The target was a contact-dependent growth inhibition system immunity protein from Pseudomonadota: MFDDNGKGYSACAKINGDFLCIYTTSGLGLVALDTSSPTYFLEPDAEDSKVGEAVISALSKSRTLSADEYGDFFNREVSKNRYLTWVAGIMHKYGYKNKQNLFRKMKSSSIQYVHGRITFSPSHHEKLESWSGDGLTDADDVILPASSSPAEIGAGLRLAFERCK

The starting design was a 65-residue minibinder: MSEERKGYLLVASKRLFIFGVELSKVPQYIPYDDEEEAKRIAEFIEEYVKEEFGDDEVKVEVRRV

Predicted complex (target, then binder):
């Protein structure tokens, strides 16, 4: 496992009937899709060890941004285009004709590594392209030691998806 | 000497995942023990969420560790 920087590393995982994807998020407090790192695409039923390896890799590439870097990364047009390009790429890869088919049944879990722990936070699918913590509390988080094996990490993410609403 | 635990926590009042952007309730440390930088980031987050997502109820607290 990579060094704990005290500020945290983050990633996000999303799953639907066609794929499980895991991607790096970067920022500080507010984080967003970081396309300078790859998105990992796996089969929805991929082995837990493969899922865990992708989680570790995505977390390791997370960047903690300074206040000065924040404005460039979260520049309105840059951030919007980054997201739209990422969505378009997924739709092309899997042959989706519209966003409804991509997002309708999608579950999302945030992932954070800090202070020797990996935390998976389940979410509530609030609108087509948005998730929140509504109906969930910190007790619903899946927390693992950073020393967990890739298989244990993959199983932890699976449990978080089961807790999504 | 411990140099790892100085700083500020950013504590958000709720979690959001919208259009590739996530606001987390997990506390974050601000490097270099710089309170003004922590406040700048907290204010940026509140304004971003208000302007981009229309949610003016999100608060981000700066808390000394």
């Amino acid at each position: 496992m990579f060094d704990d920087n005290g500020k945290g590393y983050s990633a996000c995982a999303k799953i639907n009937g066609d794929f499980l994807c895991i991607y790096t998020t970067s920022g500080l407090g507010l984080v967003a899709l970081d396309t300078s790192s790859p998105t990992y695409f796996l089969e929805p039923d991929a082995e837990d060890s493969k899922v865990g390896e992708a989680v570790i890799s995505a977390l390791s590439k997370s960047r903690t941004l300074s206040a000065d870097e924040y404005g460039d990364f979260f520049n309105r047009e840059v951030s919007k285009n980054r997201y739209l390009t990422w969505v378009a790429g997924i739709m092309h890869k899997y042959g989706y004709k519209n966003k409804q088919n991509l997002f309708r049944k999608m579950k999302s879990s945030s992932i954070q590594y800090v202070h020797g722990r990996i935390t998976f936070s389940p979410s509530h699918h609030e609108k087509l392209e948005s998730w929140s913590g509504d109906g969930l509390t910190d007790a619903d988080d899946v927390i693992l030691p950073a020393s967990s094996s890739p298989a244990e990490i993959g199983a932890g993410l699976r449990l978080a998806f089961e807790r999504c609403k | 000497m411990s140099e790892e635990r100085k700083g500020y926590l950013l504590v958000a009042s709720k979690r959001l995942f919208i259009f590739g952007v996530e606001l987390s309730k997990v506390p974050q440390y601000i490097p270099y023990d710089d309170e003004e930088e922590a406040k700048r980031i907290a204010e940026f987050i509140e304004e971003y969420v208000k302007e981009e997502f229309g949610d003016d109820e999100v608060k981000v607290e700066v808390r000394r560790v």

The site combined strands, loops and helices. Binder strands 2 and 3 formed backbone hydrogen bonds with target W131 and V31, respectively, while binder helix 1 lay across target L30, Y70 and F74. Every structure and outcome here reflects a model's view of the interface, with nothing measured at the bench. Each trial mutated the best design so far, called the reference, which was initially the starting design.

Trial 1 was F19K/L23M. Binder F19, in a loop, rested against target Y83 and E129, and binder L23, on strand 3, against target L30. The predicted change in binding was negligible. K19 kept both neighbors and added a backbone hydrogen bond with E129, while M23 only grazed the target. Small gains and losses may have canceled, and the reference stayed.

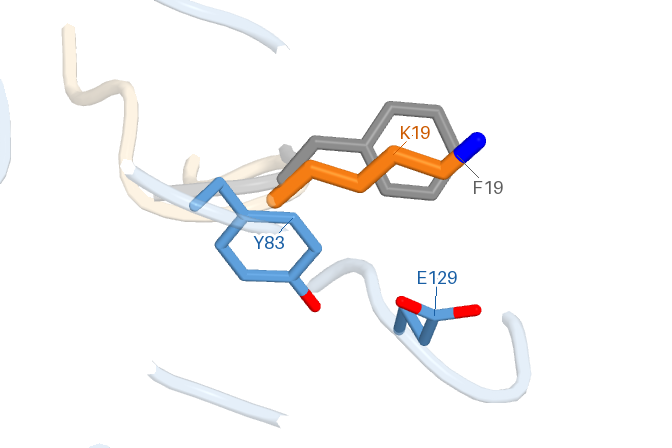
F19K, with the old side chain in gray, the new one in orange, and target Y83 and E129 in blue. In every panel, a dashed line is a polar contact in that particular model; the text goes by what most predictions agree on, which may be fewer bonds.

Trial 2, L23I, changed only the leucine facing target L30. Against the reference, it was predicted to be equivalent and was not kept. Isoleucine still met L30, suggesting that this hydrophobic contact accepted either branching pattern.

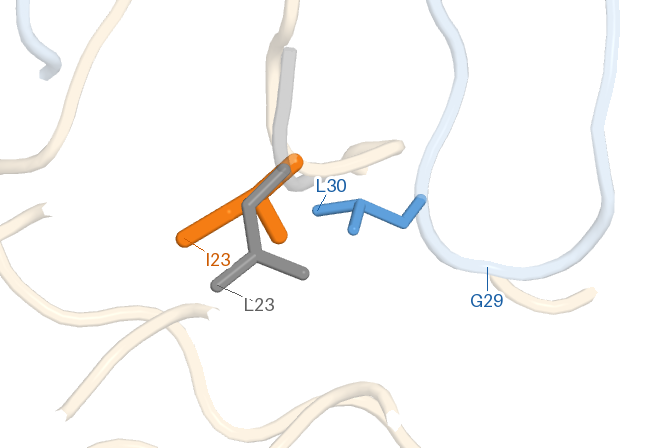
L23I beside target G29 and L30.

Trial 3, F19G/Y29F, removed the ring beside target Y83 and E129 and altered a loop tyrosine touching target G6. The variant behaved like the reference in the model and was set aside. Both new residues made only glancing contact, so neither original contact seemed essential.

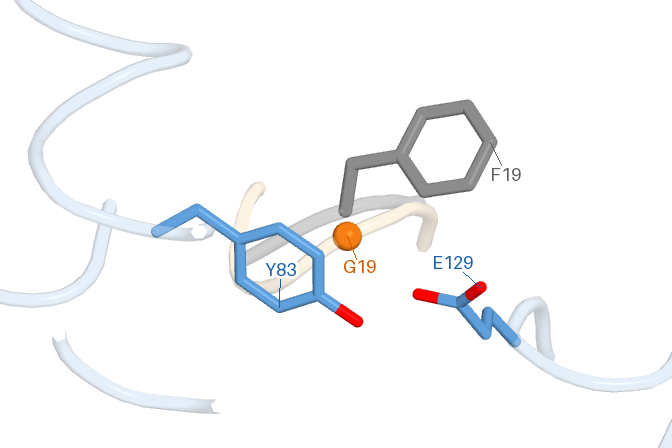
F19G beside target Y83 and E129.

Trial 4 tested Y29F alone, taking the hydroxyl from the side chain next to target G6. Predicted binding held, and the reference stayed. F29 merely brushed the target, while binder S24 gained a hydrogen bond to target Q112. The hydroxyl appeared dispensable.

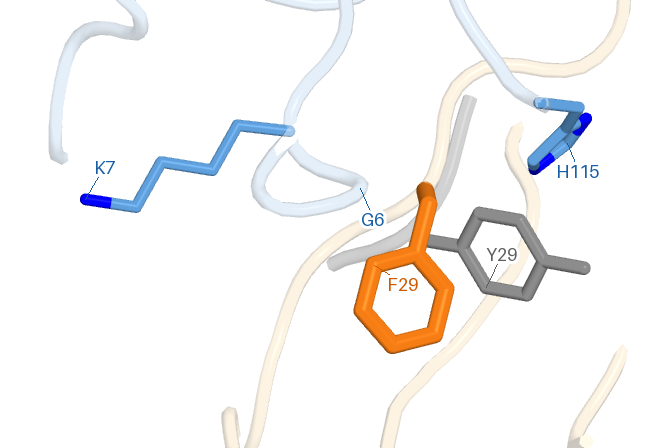
Y29F with target G6, K7 and H115.

Trial 5 was L23W/S24T. Binder L23 leaned on target L30, and the adjoining loop serine skimmed target G29 and Q112. The computed change in binding was negligible, so neither was kept. W23 still met L30, and T24 hydrogen-bonded to the G29 backbone and touched target V31. Binder E22, however, lost its packing against V31 and its hydrogen bond to target S110, perhaps offsetting those gains and new salt bridges from binder K25.

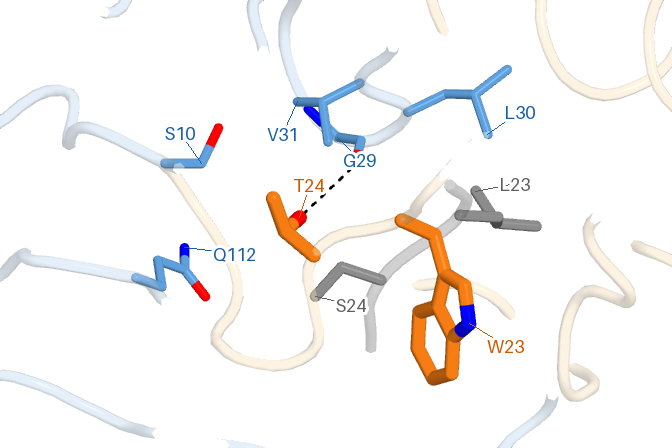
L23W/S24T with target G29, L30, V31 and Q112.

Trial 6, L16I, altered a strand 2 residue that scarcely reached target W131. Compared with the reference, it was predicted to be equivalent and was dropped. Isoleucine remained just as peripheral, which probably explained the indifference.

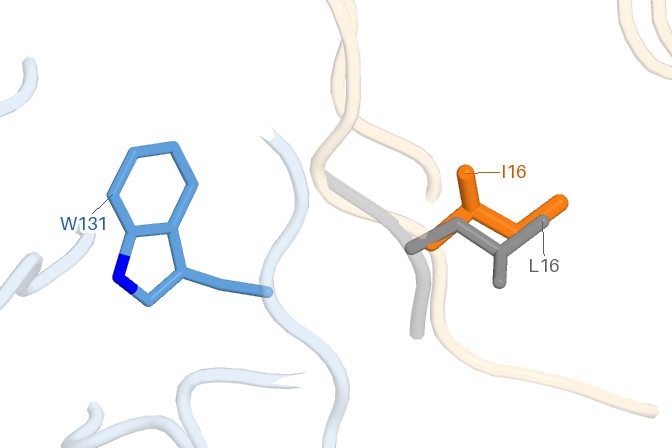
L16I near target W131.

Trial 7, F19Y/V21M, changed the ring against target Y83 and E129 and a strand 3 valine against target L30. The modeled variant behaved as an equivalent binder, leaving the reference in place. Y19 retained its partners, while M21 shifted to target A32, apparently trading one hydrophobic contact for another.

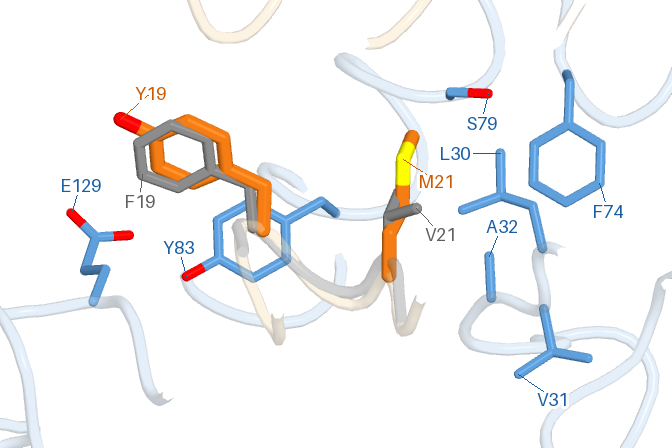
F19Y/V21M with target L30, A32, Y83 and E129.

Trial 8 was E22W/I45V. Binder E22, on strand 3, paired with target V31 and hydrogen-bonded to target S110; binder I45, on helix 1, contacted target G29, L30 and Y70. Predicted binding worsened, and the pair was discarded. The binder could not be placed reliably, so no contacts explained the result. Tryptophan might have crowded the strand, or valine left a gap under the helix.

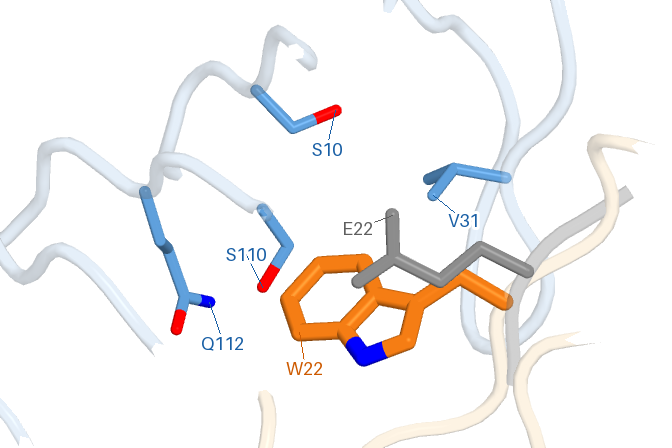
E22W with target V31, S110 and Q112.

Trial 9, E22W/Y48G, combined the same strand mutation with removal of a helix 1 ring lying on target L30 and F74. The predicted change in binding was a decrease, and the reference stayed. Again the binder's placement was uncertain. The shared E22W was a natural suspect, but it was never separated from a helix mutation.

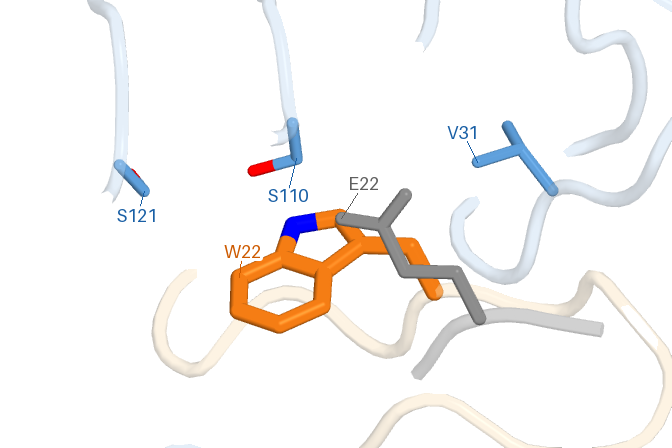
E22W with target V31, S110 and S121.

Trial 10, F17E, replaced a strand 2 phenylalanine that sat against target C12, S110 and W131. Against the reference, predicted binding was far stronger, and this became the new reference. E17 preserved the packing and backbone bond with W131, adding a salt bridge to target K14 and hydrogen bonds to target Y23 and S108. Binder R15 also gained contacts, including a backbone bond with target G133. The carboxylate probably satisfied charged and polar groups for which the ring had been a poor partner.

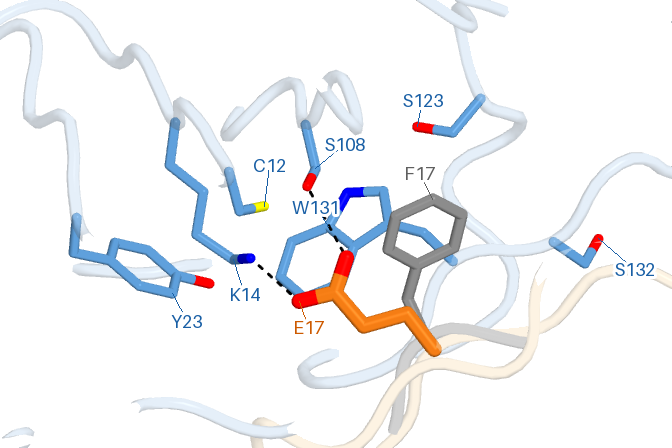
F17E with target C12, K14, Y23, S108 and W131.

Trial 11 was R15I/I45L. Binder R15, on strand 2, hydrogen-bonded to the backbone of target S121, P122 and S132, while binder I45 touched target G29 and L30. The variant behaved as a severely compromised binder in the model and was rejected. L45 kept its neighbors, but I15 retained only the backbone bond with target G133. Losing arginine's hydrogen-bond donors was the likelier cause, although neither mutation was tested alone.

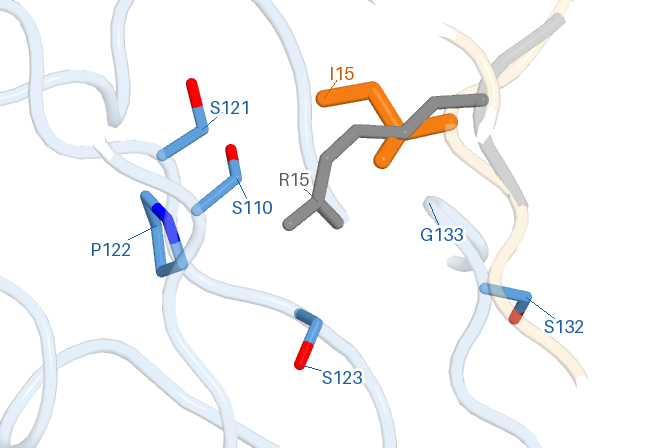
R15I with target S121, P122, S132 and G133.

Trial 12, Y29E, replaced the loop tyrosine, which now touched target G6 and H115. Predicted binding held, and the reference was unchanged. E29 kept G6 but lost H115, suggesting again that the tyrosine contributed little.

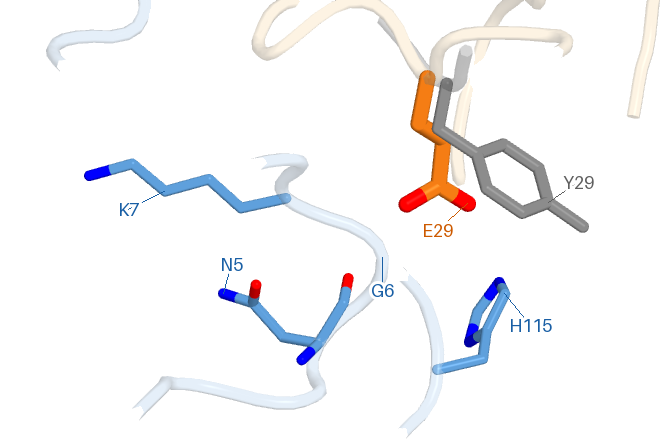
Y29E with target G6, K7 and H115.

Trial 13, V26A/Y29E, repeated that mutation and shortened a loop valine resting on target Q112. Relative to the reference, predicted binding was stronger, and both mutations were carried forward. A26 hardly reached Q112, and E29 still touched target G6. Elsewhere, binder V21 gained target F74, while binder G20 lost its backbone bond with target L33. Since Y29E alone had been neutral, V26A or the combination presumably mattered, though the contacts offered no clear mechanism.

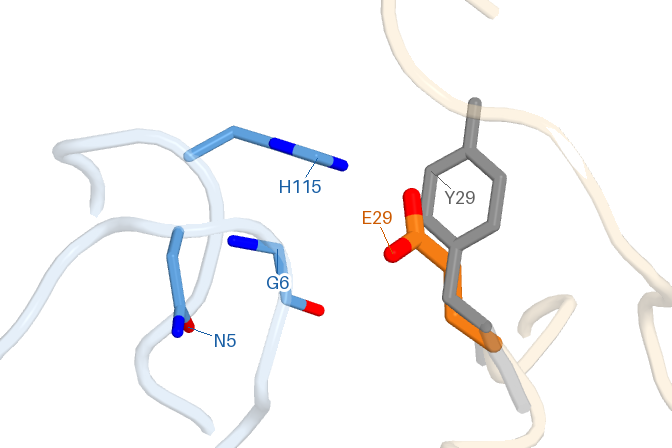
Y29E with target N5, G6 and H115.

Trial 14 was F19E/Q28K. Binder F19 lay against target Y83 and E129, and binder loop residue Q28 hydrogen-bonded to the backbone of target G29. The computed change in binding was a decrease, so the reference stayed. E19 kept its backbone bond with E129 but brought like charges together, and K28 lost the G29 bond. Repulsion would fit the earlier tolerance of lysine, glycine and tyrosine at position 19, but either mutation could have been responsible.

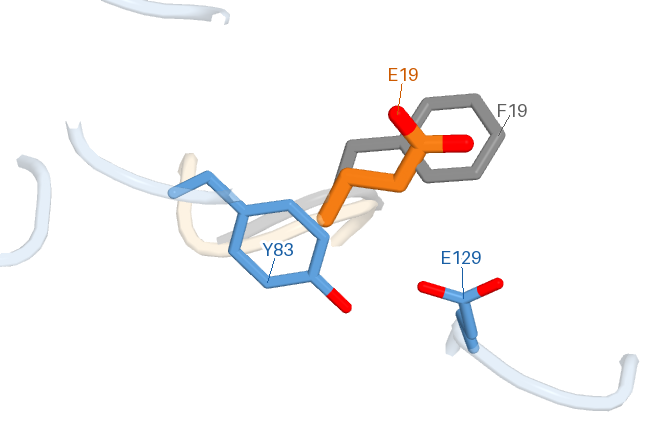
F19E beside target Y83 and E129.

Trial 15, R15K, exchanged the arginine bonded to target S121, P122 and G133. The variant behaved as the reference's equal in the model and was not adopted. Lysine still hydrogen-bonded to the S121 and P122 backbone, though it now only rested against G133. A long, positively charged donor seemed sufficient.

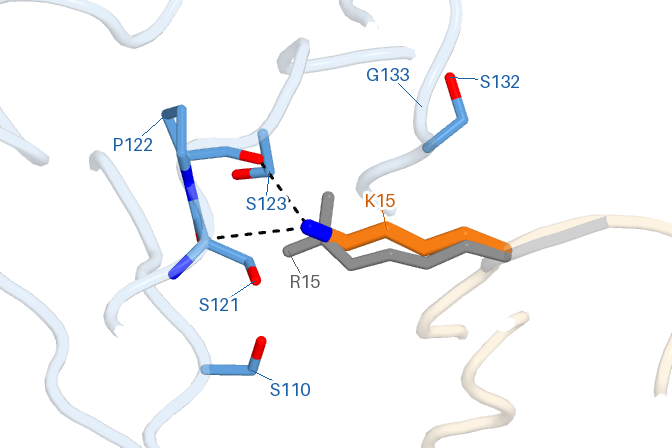
R15K with target S121, P122 and G133.

Trial 16 was R5Q/Y48A. Binder loop residue R5 had no lasting target contact, whereas binder Y48 covered target L30 and F74 and hydrogen-bonded to target S79. Predicted binding worsened greatly, and the pair was discarded. Neither new residue engaged the target consistently, and binder V21 lost F74. Removing the tyrosine was the probable cause, consistent with trial 9, though neither trial isolated it.

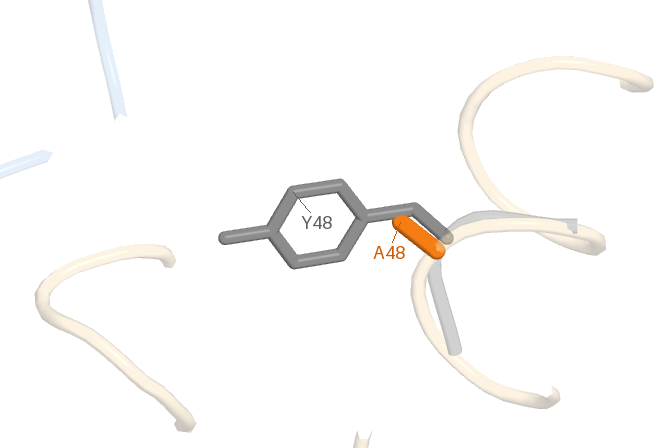
Y48A, with the old binder laid onto the new pose and no target residue near enough to draw.

The best design was F17E/V26A/Y29E, with a confidently modeled interface and far stronger predicted binding than the start: MSEERKGYLLVASKRLEIFGVELSKAPQEIPYDDEEEAKRIAEFIEEYVKEEFGDDEVKVEVRRV

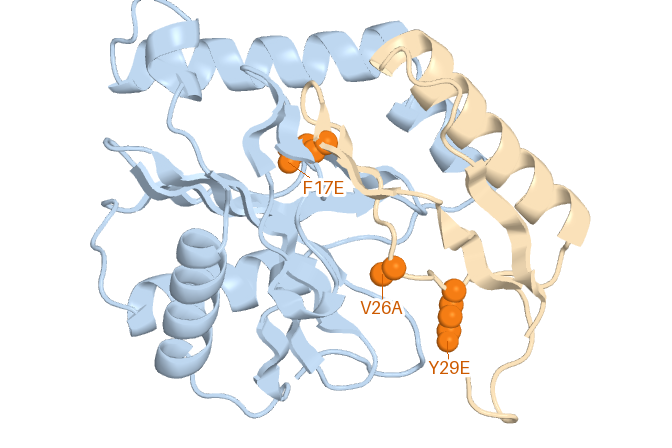
The final complex, with the target in pale blue, the binder in pale orange, and side chains differing from the start as orange spheres.

Overall, the predictions favored a binder that paired its backbone with target W131 and V31 and supplied polar side chains alongside. The clearest preference was glutamate at binder position 17, facing target K14 and S108. Arginine or lysine suited position 15, and the best design retained E22 for target S110. On helix 1, binder I41, F44, I45 and Y48 covered the hydrophobic patch of target L30, Y70 and F74, flanked by a salt bridge from binder E52 to target R76.

The predictions also favored binder A26 together with E29, and tolerated varied hydrophobic residues at position 23. On the evidence of paired mutations only, they argued against losing the donor at position 15, placing tryptophan at 22, stripping the ring from 48, or combining an acid at 19 with lysine at 28.